# Editing a nanobody against the 3-phenylpropionate/cinnamic acid dioxygenase ferredoxin subunit

Target sequence: MRYVVGAVSDLPPGSSTIVYPDKVKSGIGVFNVEGQFYALKNTCPHMGGPLCKGKVRGTSQAELPADRLPEMHWVRDGEIVACPWHHWEFEIKTGRTIFESKQKVRSYPVKVESPEELERLKAGVETVPVTIEGATVVLEV

Starting nanobody, numbered sequentially along the chain: EVQLVESGGGVVQPGGSLRLSCVASRISLRYDNMAWYRQTPGNQRDWLATITSYGRTYYADSVKGRFTVSRDNAKNTVYLQMNSLRPEDTALYYCRDLNYDYWGQGTLVTVSS

Predicted complex (target, then binder):
Amino acid sequence: MRYVVGAVSDLPPGSSTIVYPDKVKSGIGVFNVEGQFYALKNTCPHMGGPLCKGKVRGTSQAELPADRLPEMHWVRDGEIVACPWHHWEFEIKTGRTIFESKQKVRSYPVKVESPEELERLKAGVETVPVTIEGATVVLEV
Amino acid sequence: EVQLVESGGGVVQPGGSLRLSCVASRISLRYDNMAWYRQTPGNQRDWLATITSYGRTYYADSVKGRFTVSRDNAKNTVYLQMNSLRPEDTALYYCRDLNYDYWGQGTLVTVSS
Repeated sequence: MRYVVGAVSDLPPGSSTIVYPDKVKSGIGVFNVEGQFYALKNTCPHMGGPLCKGKVRGTSQAELPADRLPEMHWVRDGEIVACPWHHWEFEIKTGRTIFESKQKVRSYPVKVESPEELERLKAGVETVPVTIEGATVVLEV
Repeated sequence: EVQLVESGGGVVQPGGSLRLSCVASRISLRYDNMAWYRQTPGNQRDWLATITSYGRTYYADSVKGRFTVSRDNAKNTVYLQMNSLRPEDTALYYCRDLNYDYWGQGTLVTVSS
């Protein structure tokens, strides 16, 4: 099932939004990571928290040089979302935790459709308004 | 009550420069991603630039190379430096807090000979 999220311009790099398709009542977070869109279920696998209401951020990484003191660097800015309940960190691109864990949040395919592609998909079916002026973010649920 | 207030708009000649400011009150911008948009009458707001809380920047193709977004967390302010202005840059300019979806009231920029 296809779900129209909105215009690309309304979801610029570094932003996200939560949509609520009928079949996914907890919601799906849609994220723009450096011009590419990714979608995660809004349910943290830890304790069920609203993952996609968390902050989009980077994470700390230790660098352990052989000849000097360890260094901490802020890396992957815009690629990580942290659950607001217990601050578990997940890769937006894959839904995996960034720590040694097999836990994963469900990901959903996201496409950017041109106005022409949207009209082709809706041929012969009358649907709620879709802007034909700009590229549109479409989620596969 | 949270407010974002834009300033620095005005009338400039083509090729000129302006620096816009967006000052926040009753919210710290330190950990927020911020964006600039513009709007002409009868049209939707167009995204121009984003600056993340950690300083990474993104630009729309229409302004890349001419506009620079920056921030000063000590002043709770985001800036848009606009160079090589063109008549088509005439618009109402808004800042937006991407984390909370707050918008300012806008500042008018007019580029005319």

All structures and binding outcomes here were computed, and none was measured in an experiment.

## S28I + Y100D

The first design, S28I + Y100D, was predicted to bind about as tightly as the starting nanobody. Neither S28 in CDR1 nor Y100 in CDR3 had a stable contact with the target, and neither replacement found one. Both positions probably lay too far from the interface for the added bulk or charge to matter. The starting sequence remained the working design.

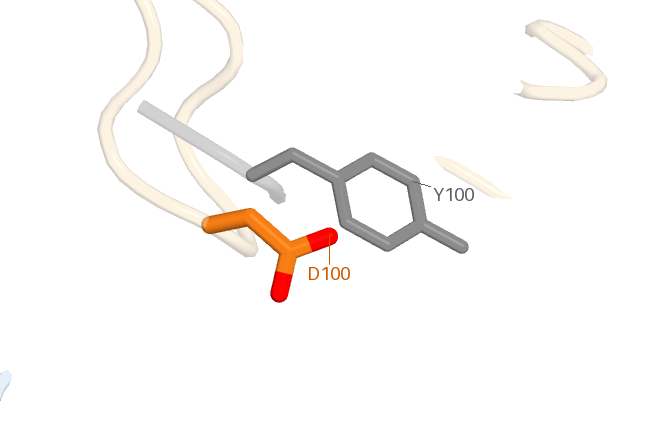
Y100D, with the old side chain in gray and the new one in orange; target residues, blue in these close-ups, are too distant to appear here. In every panel, a dashed line is a polar contact in that particular model; only those that persist from model to model count as bonds in the text.

## Y58F + N99R

Together, Y58F + N99R were expected to help. In CDR2, F58 lay against the target's P13 and E34 just as the tyrosine had, but without a hydroxyl. In CDR3, N99 had made no lasting contact, whereas the longer arginine reached the target's K55 and packed against it. A more hydrophobic ring or the added reach could have been responsible, and this design could not separate them. Both edits entered the working design.

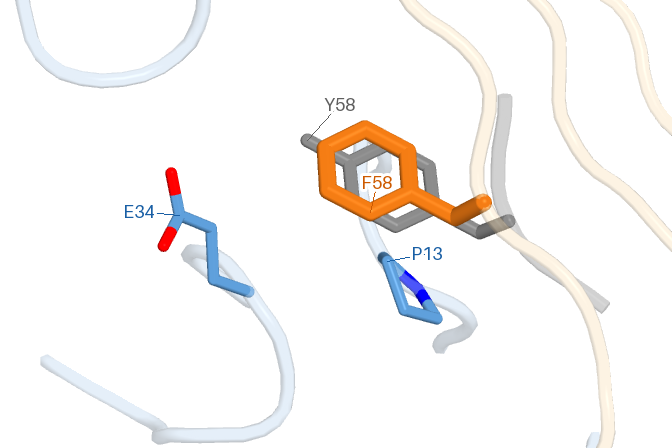
Y58F beside the target's P13 and E34.

## T52L

With T52L, the nanobody was predicted to bind more tightly. The CDR2 threonine had hydrogen-bonded to the target's D77, and leucine packed against that residue instead. A hydrogen bond at a protein surface competes with water and can be worth little, so the larger nonpolar side chain may have offered more by covering surface. L52 was carried forward.

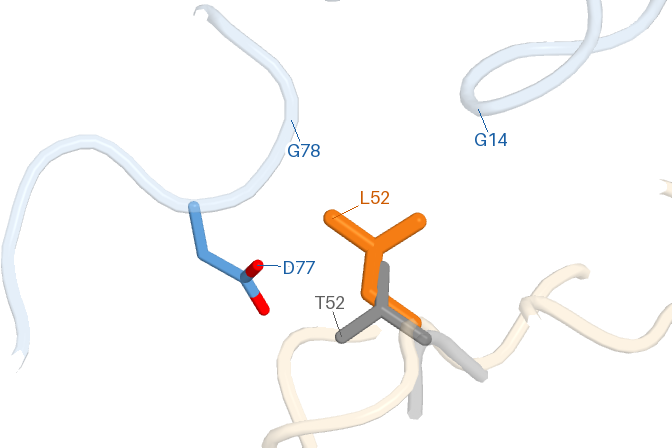
T52L with the target's G14, D77 and G78.

## G55D

G55D was expected to neither help nor hurt. Glycine at this CDR2 position only grazed the target's D77, and so did aspartate. The binder's neighboring Y54 gained a hydrogen bond from its backbone to D77, but with no apparent net benefit. The working design kept its glycine.

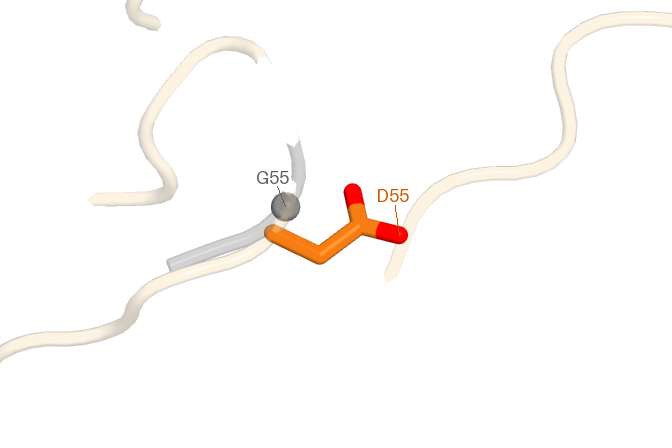
G55D, with no target residue near enough to be drawn.

## S53Y

Tighter binding was predicted for S53Y. The small CDR2 serine had hardly reached the target's D77. Tyrosine packed against D77, hydrogen-bonded to it, and made further hydrogen bonds to the backbone of the target's G58 and G78. A long ring with a polar tip seems well suited to these loops, where glycines leave the backbone accessible.

The surrounding contacts shifted too. The binder's N33 settled against the target's G14, while Y54 left the target's W74, packed on D77 and hydrogen-bonded to E34. The binder's L52 stopped packing on D77, and R56 lost a hydrogen bond to its backbone. S53Y joined Y58F, N99R and T52L in the working design.

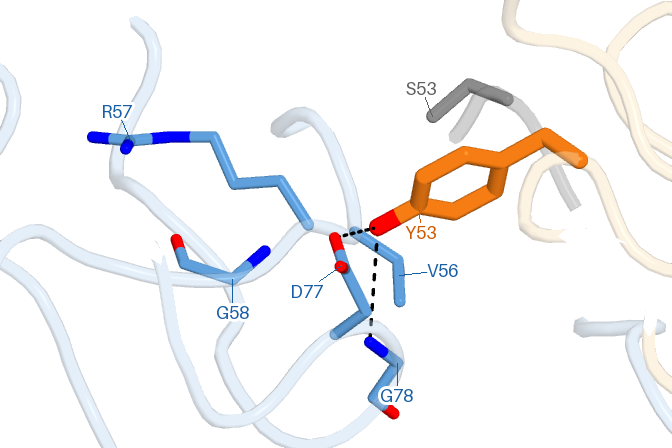
S53Y among the target's V56, R57, G58, D77 and G78.

## R96V

R96V was expected to hurt badly. The arginine, at the base of CDR3, had hydrogen-bonded to the backbone of D10 in a target helix. With valine, the nanobody could not be placed on the target with confidence. Valine has neither the reach nor a side-chain donor for that bond, which may explain the loss, though arginine could also have been supporting its own loop. R96 stayed.

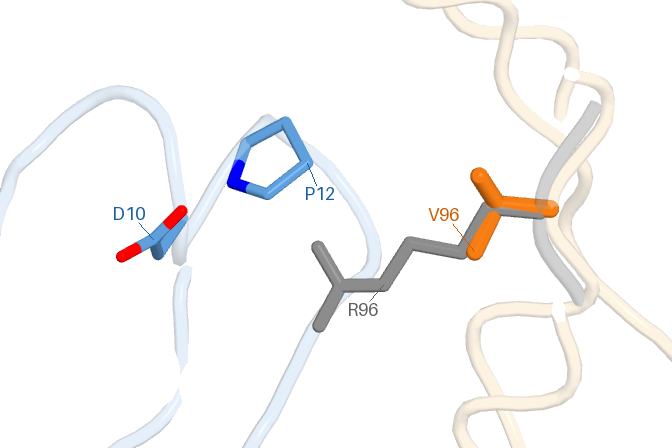
R96V, overlaid on the working design's pose, near the target's D10 and P12.

## R56N

The R56N design was predicted to bind much more weakly. In CDR2, R56 had lain along the target's E34 and formed a salt bridge with it. The shorter, neutral asparagine merely brushed the target's D77.

The binder's Y53 also lost its packing and hydrogen bond with D77, and N33 no longer packed on the target's G14. A new contact between the binder's Y31 and the target's K55 did not compensate. The salt bridge may have been holding CDR2 in register, and arginine was retained.

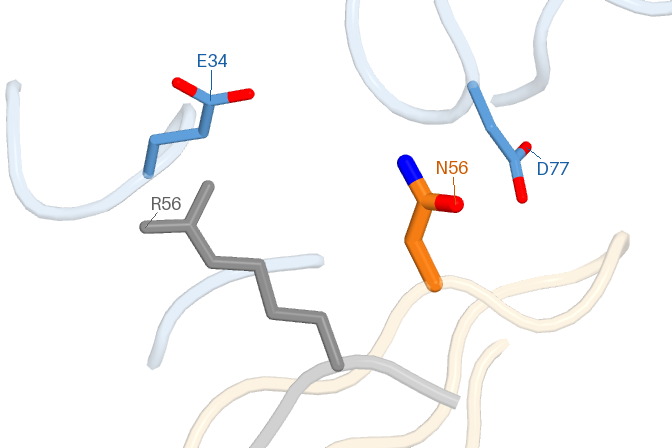
R56N with the target's E34 and D77.

## T50I + F58I

Combining T50I + F58I was also expected to hurt severely. The model gave no reliable pose, so the isoleucines' contacts were unknown. Both original CDR2 residues had met the target's P13: T50 hydrogen-bonded to its backbone, and F58 packed against it and E34. The pair of edits removed a hydroxyl and a flat ring from the same patch, and either loss could have mattered. Neither edit was kept.

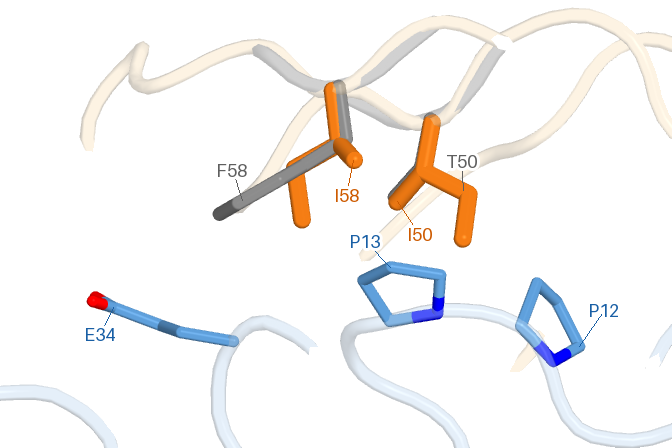
T50I + F58I, superimposed on the working design's pose, beside the target's P12, P13 and E34.

## Y53I + Y54M

Weaker binding was predicted for Y53I + Y54M. I53 packed against the target's R57, replacing the tyrosine's hydrogen bonds to G58, D77 and G78. M54 packed against the target's G58, W74 and D77 and made a backbone hydrogen bond with D77, but lacked Y54's bond to E34.

Elsewhere, the binder's Y31, Q44 and T50 gained packing on the target's K55, E133 and P13, respectively, while N33 lost its packing on G14. Extra nonpolar contact apparently could not replace what the tyrosines supplied, although the blame could not be divided between the edits. Both tyrosines stayed.

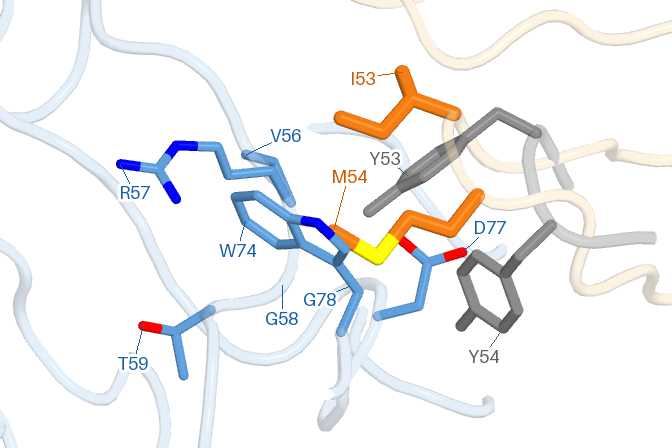
Y53I + Y54M near the target's R57, G58, W74, D77 and G78.

## F58Y + L98F

F58Y + L98F was predicted to bind far more weakly than the working design. No dependable pose emerged. F58 had rested on the target's P13 and E34, and L98 in CDR3 on its P12 and S15. The restored hydroxyl, the bulkier ring at position 98, or both might have disturbed the fit around the two prolines. The pair was discarded.

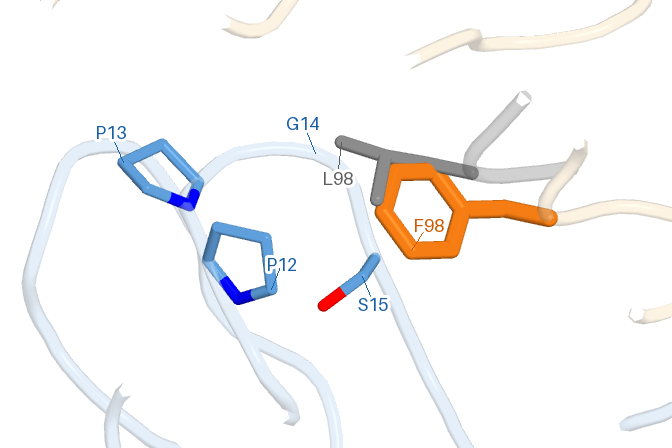
L98F beside the target's P12, P13, G14 and S15.

## R99K

Predicted binding was essentially unchanged by R99K. The binder's arginine had packed against the target's K55, which also brought two positive charges close together. Lysine made no persistent contact. Losing the packing and easing the repulsion may have cancelled out, or the contact may never have been worth much. The working design kept R99.

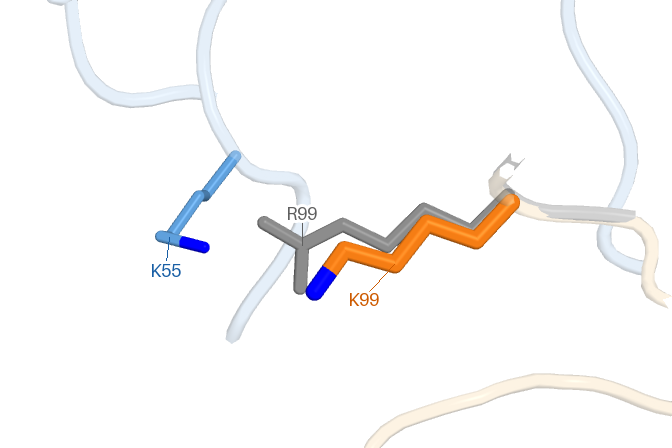
R99K near the target's K55.

## F58Y

On its own, F58Y was expected to hurt a great deal. Tyrosine still packed against the target's P13 and E34, so its own contacts did not explain the result. The changes lay elsewhere: the binder's Y53 lost its packing and hydrogen bond with the target's D77 and leaned on R57, while N33 lost its packing on G14. The binder's L52 and Y54 returned to the target's D77 and W74, respectively.

The hydroxyl may have nudged CDR2 out of the arrangement that came with S53Y. Since this edit alone produced a large predicted loss, the earlier F58Y + L98F result said little about L98F. F58 was retained.

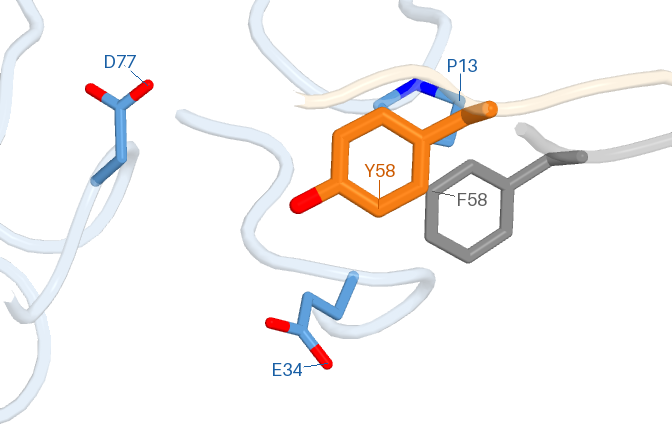
F58Y with the target's P13, E34 and D77.

## Y54F

Y54F led to a prediction of much weaker binding. The binder's tyrosine had hydrogen-bonded to the target's E34 and the backbone of D77, and packed against D77 and G78. Phenylalanine kept only the packing on D77, while the adjacent Y53 stopped packing there and touched the target's R57. Because the edit removed nothing but a hydroxyl, that group probably anchored the ring and helped position its neighbor. The edit was not adopted.

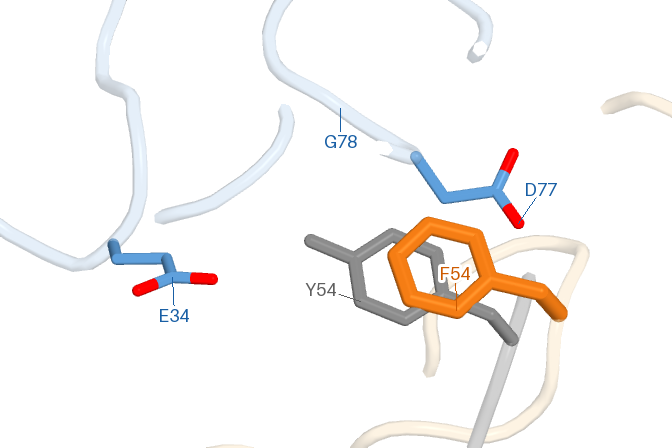
Y54F beside the target's E34, D77 and G78.

## L98Q

A much weaker complex was predicted for L98Q as well. Leucine had given CDR3 a nonpolar contact with the target's P12 and S15, and the glutamine design had no trustworthy pose. Glutamine is roughly similar in size, but its amide is costly to bury without hydrogen-bond partners, and a proline ring offers none. This suggested a need for a hydrophobic side chain, and L98 stayed.

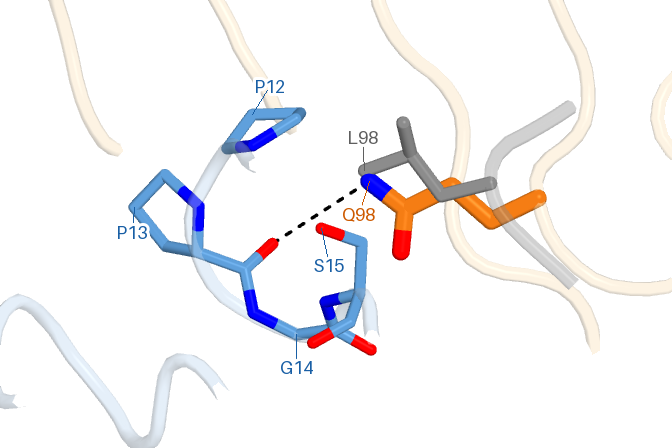
L98Q near the target's P12, P13, G14 and S15.

## L52D

L52D was expected to do substantial harm. In the working design, the binder's L52 now packed against the target's E34. The aspartate variant could not be confidently positioned, but the edit would have put a negative charge near both E34 and D77 of the target. Repulsion and lost nonpolar surface were plausible causes, consistent with leucine's earlier advantage over threonine. Leucine was kept.

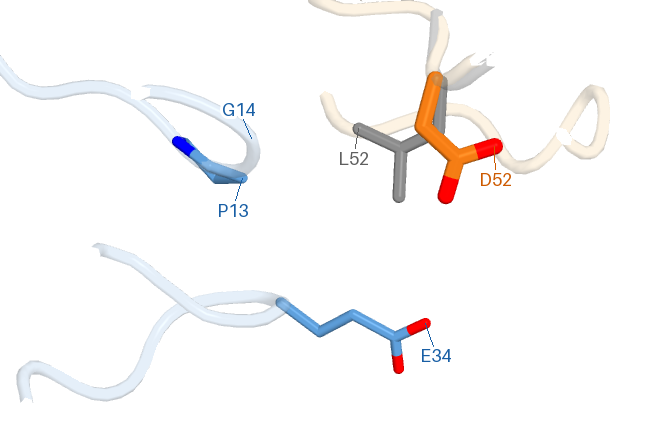
L52D, laid over the working design's pose, with the target's P13, G14 and E34.

## T50Y

With T50Y, the nanobody was predicted to bind far more weakly. The compact threonine had hydrogen-bonded to the backbone of the target's P13, and the tyrosine design yielded no convincing pose. Tyrosine also has a hydroxyl, but holds it much farther out on a rigid ring, which probably missed the bond and crowded the site. T50 remained in the working design.

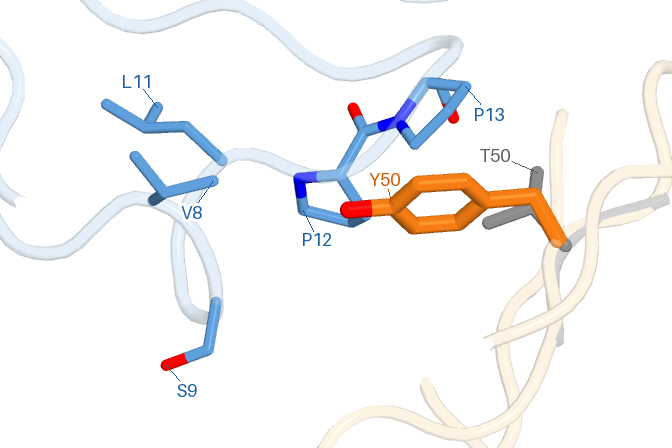
T50Y, placed on the working design's pose, near the target's V8, S9, L11, P12 and P13.

## Y54R

Y54R was expected to hurt considerably. Despite the nearby acids, arginine formed no salt bridge and packed against the target's W74, giving up the tyrosine's contacts with E34, D77 and G78. The binder's Y53 again traded its hold on D77 for packing on the target's R57. L52 picked up D77, and N33 lost its packing on the target's G14.

As with phenylalanine and methionine at this position, the hydrogen bond to E34 was missing. The site seemed to favor a hydroxyl held by a ring over a flexible positive charge, and Y54 stayed.

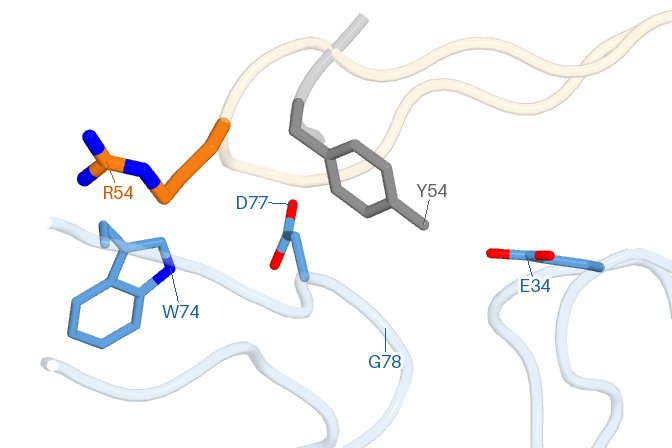
Y54R among the target's E34, W74, D77 and G78.

## The final design

The best design carried T52L + S53Y + Y58F + N99R. It had a confidently modelled interface and was predicted to bind much more tightly than the starting nanobody.

Final sequence: EVQLVESGGGVVQPGGSLRLSCVASRISLRYDNMAWYRQTPGNQRDWLATILYYGRTFYADSVKGRFTVSRDNAKNTVYLQMNSLRPEDTALYYCRDLRYDYWGQGTLVTVSS

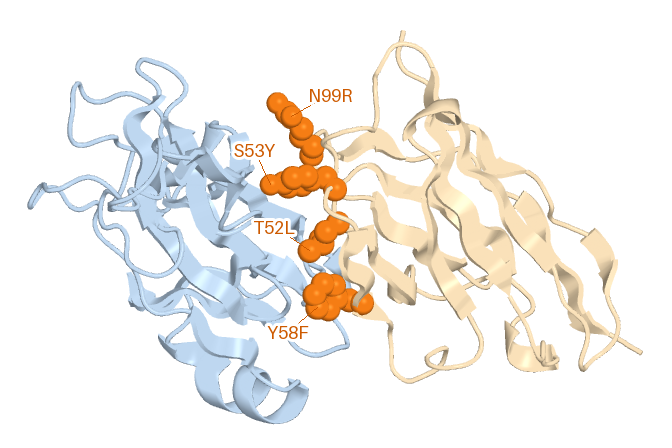
The final complex, with the target in pale blue, the binder in pale orange and the side chains that differ from the start as orange spheres.

## What this target wants from a binder

Around the target's E34, D77 and G78, the predictions favored a precisely arranged CDR2. That meant a nonpolar leucine at binder position 52, tyrosines at 53 and 54 to combine packing with hydrogen bonds, and arginine at 56 for the salt bridge to E34.

Along the target's S9 to S15 stretch, they favored a small hydrogen-bonding threonine at binder position 50, phenylalanine at 58 and leucine at 98 against the prolines, and arginine at 96 to reach the D10 backbone. The binder's N33, Y37 and W47 also contacted this stretch but were never varied. Positions 28, 55, 99 and 100 appeared tolerant of the few changes tried.

The predictions argued against an acid at binder position 52, a bulky ring at 50, a polar amide at 98, and short neutral replacements for the arginines at 56 and 96. They also warned against treating tyrosine and phenylalanine as interchangeable: the hydroxyl was strongly favored at 54 and strongly disfavored at 58.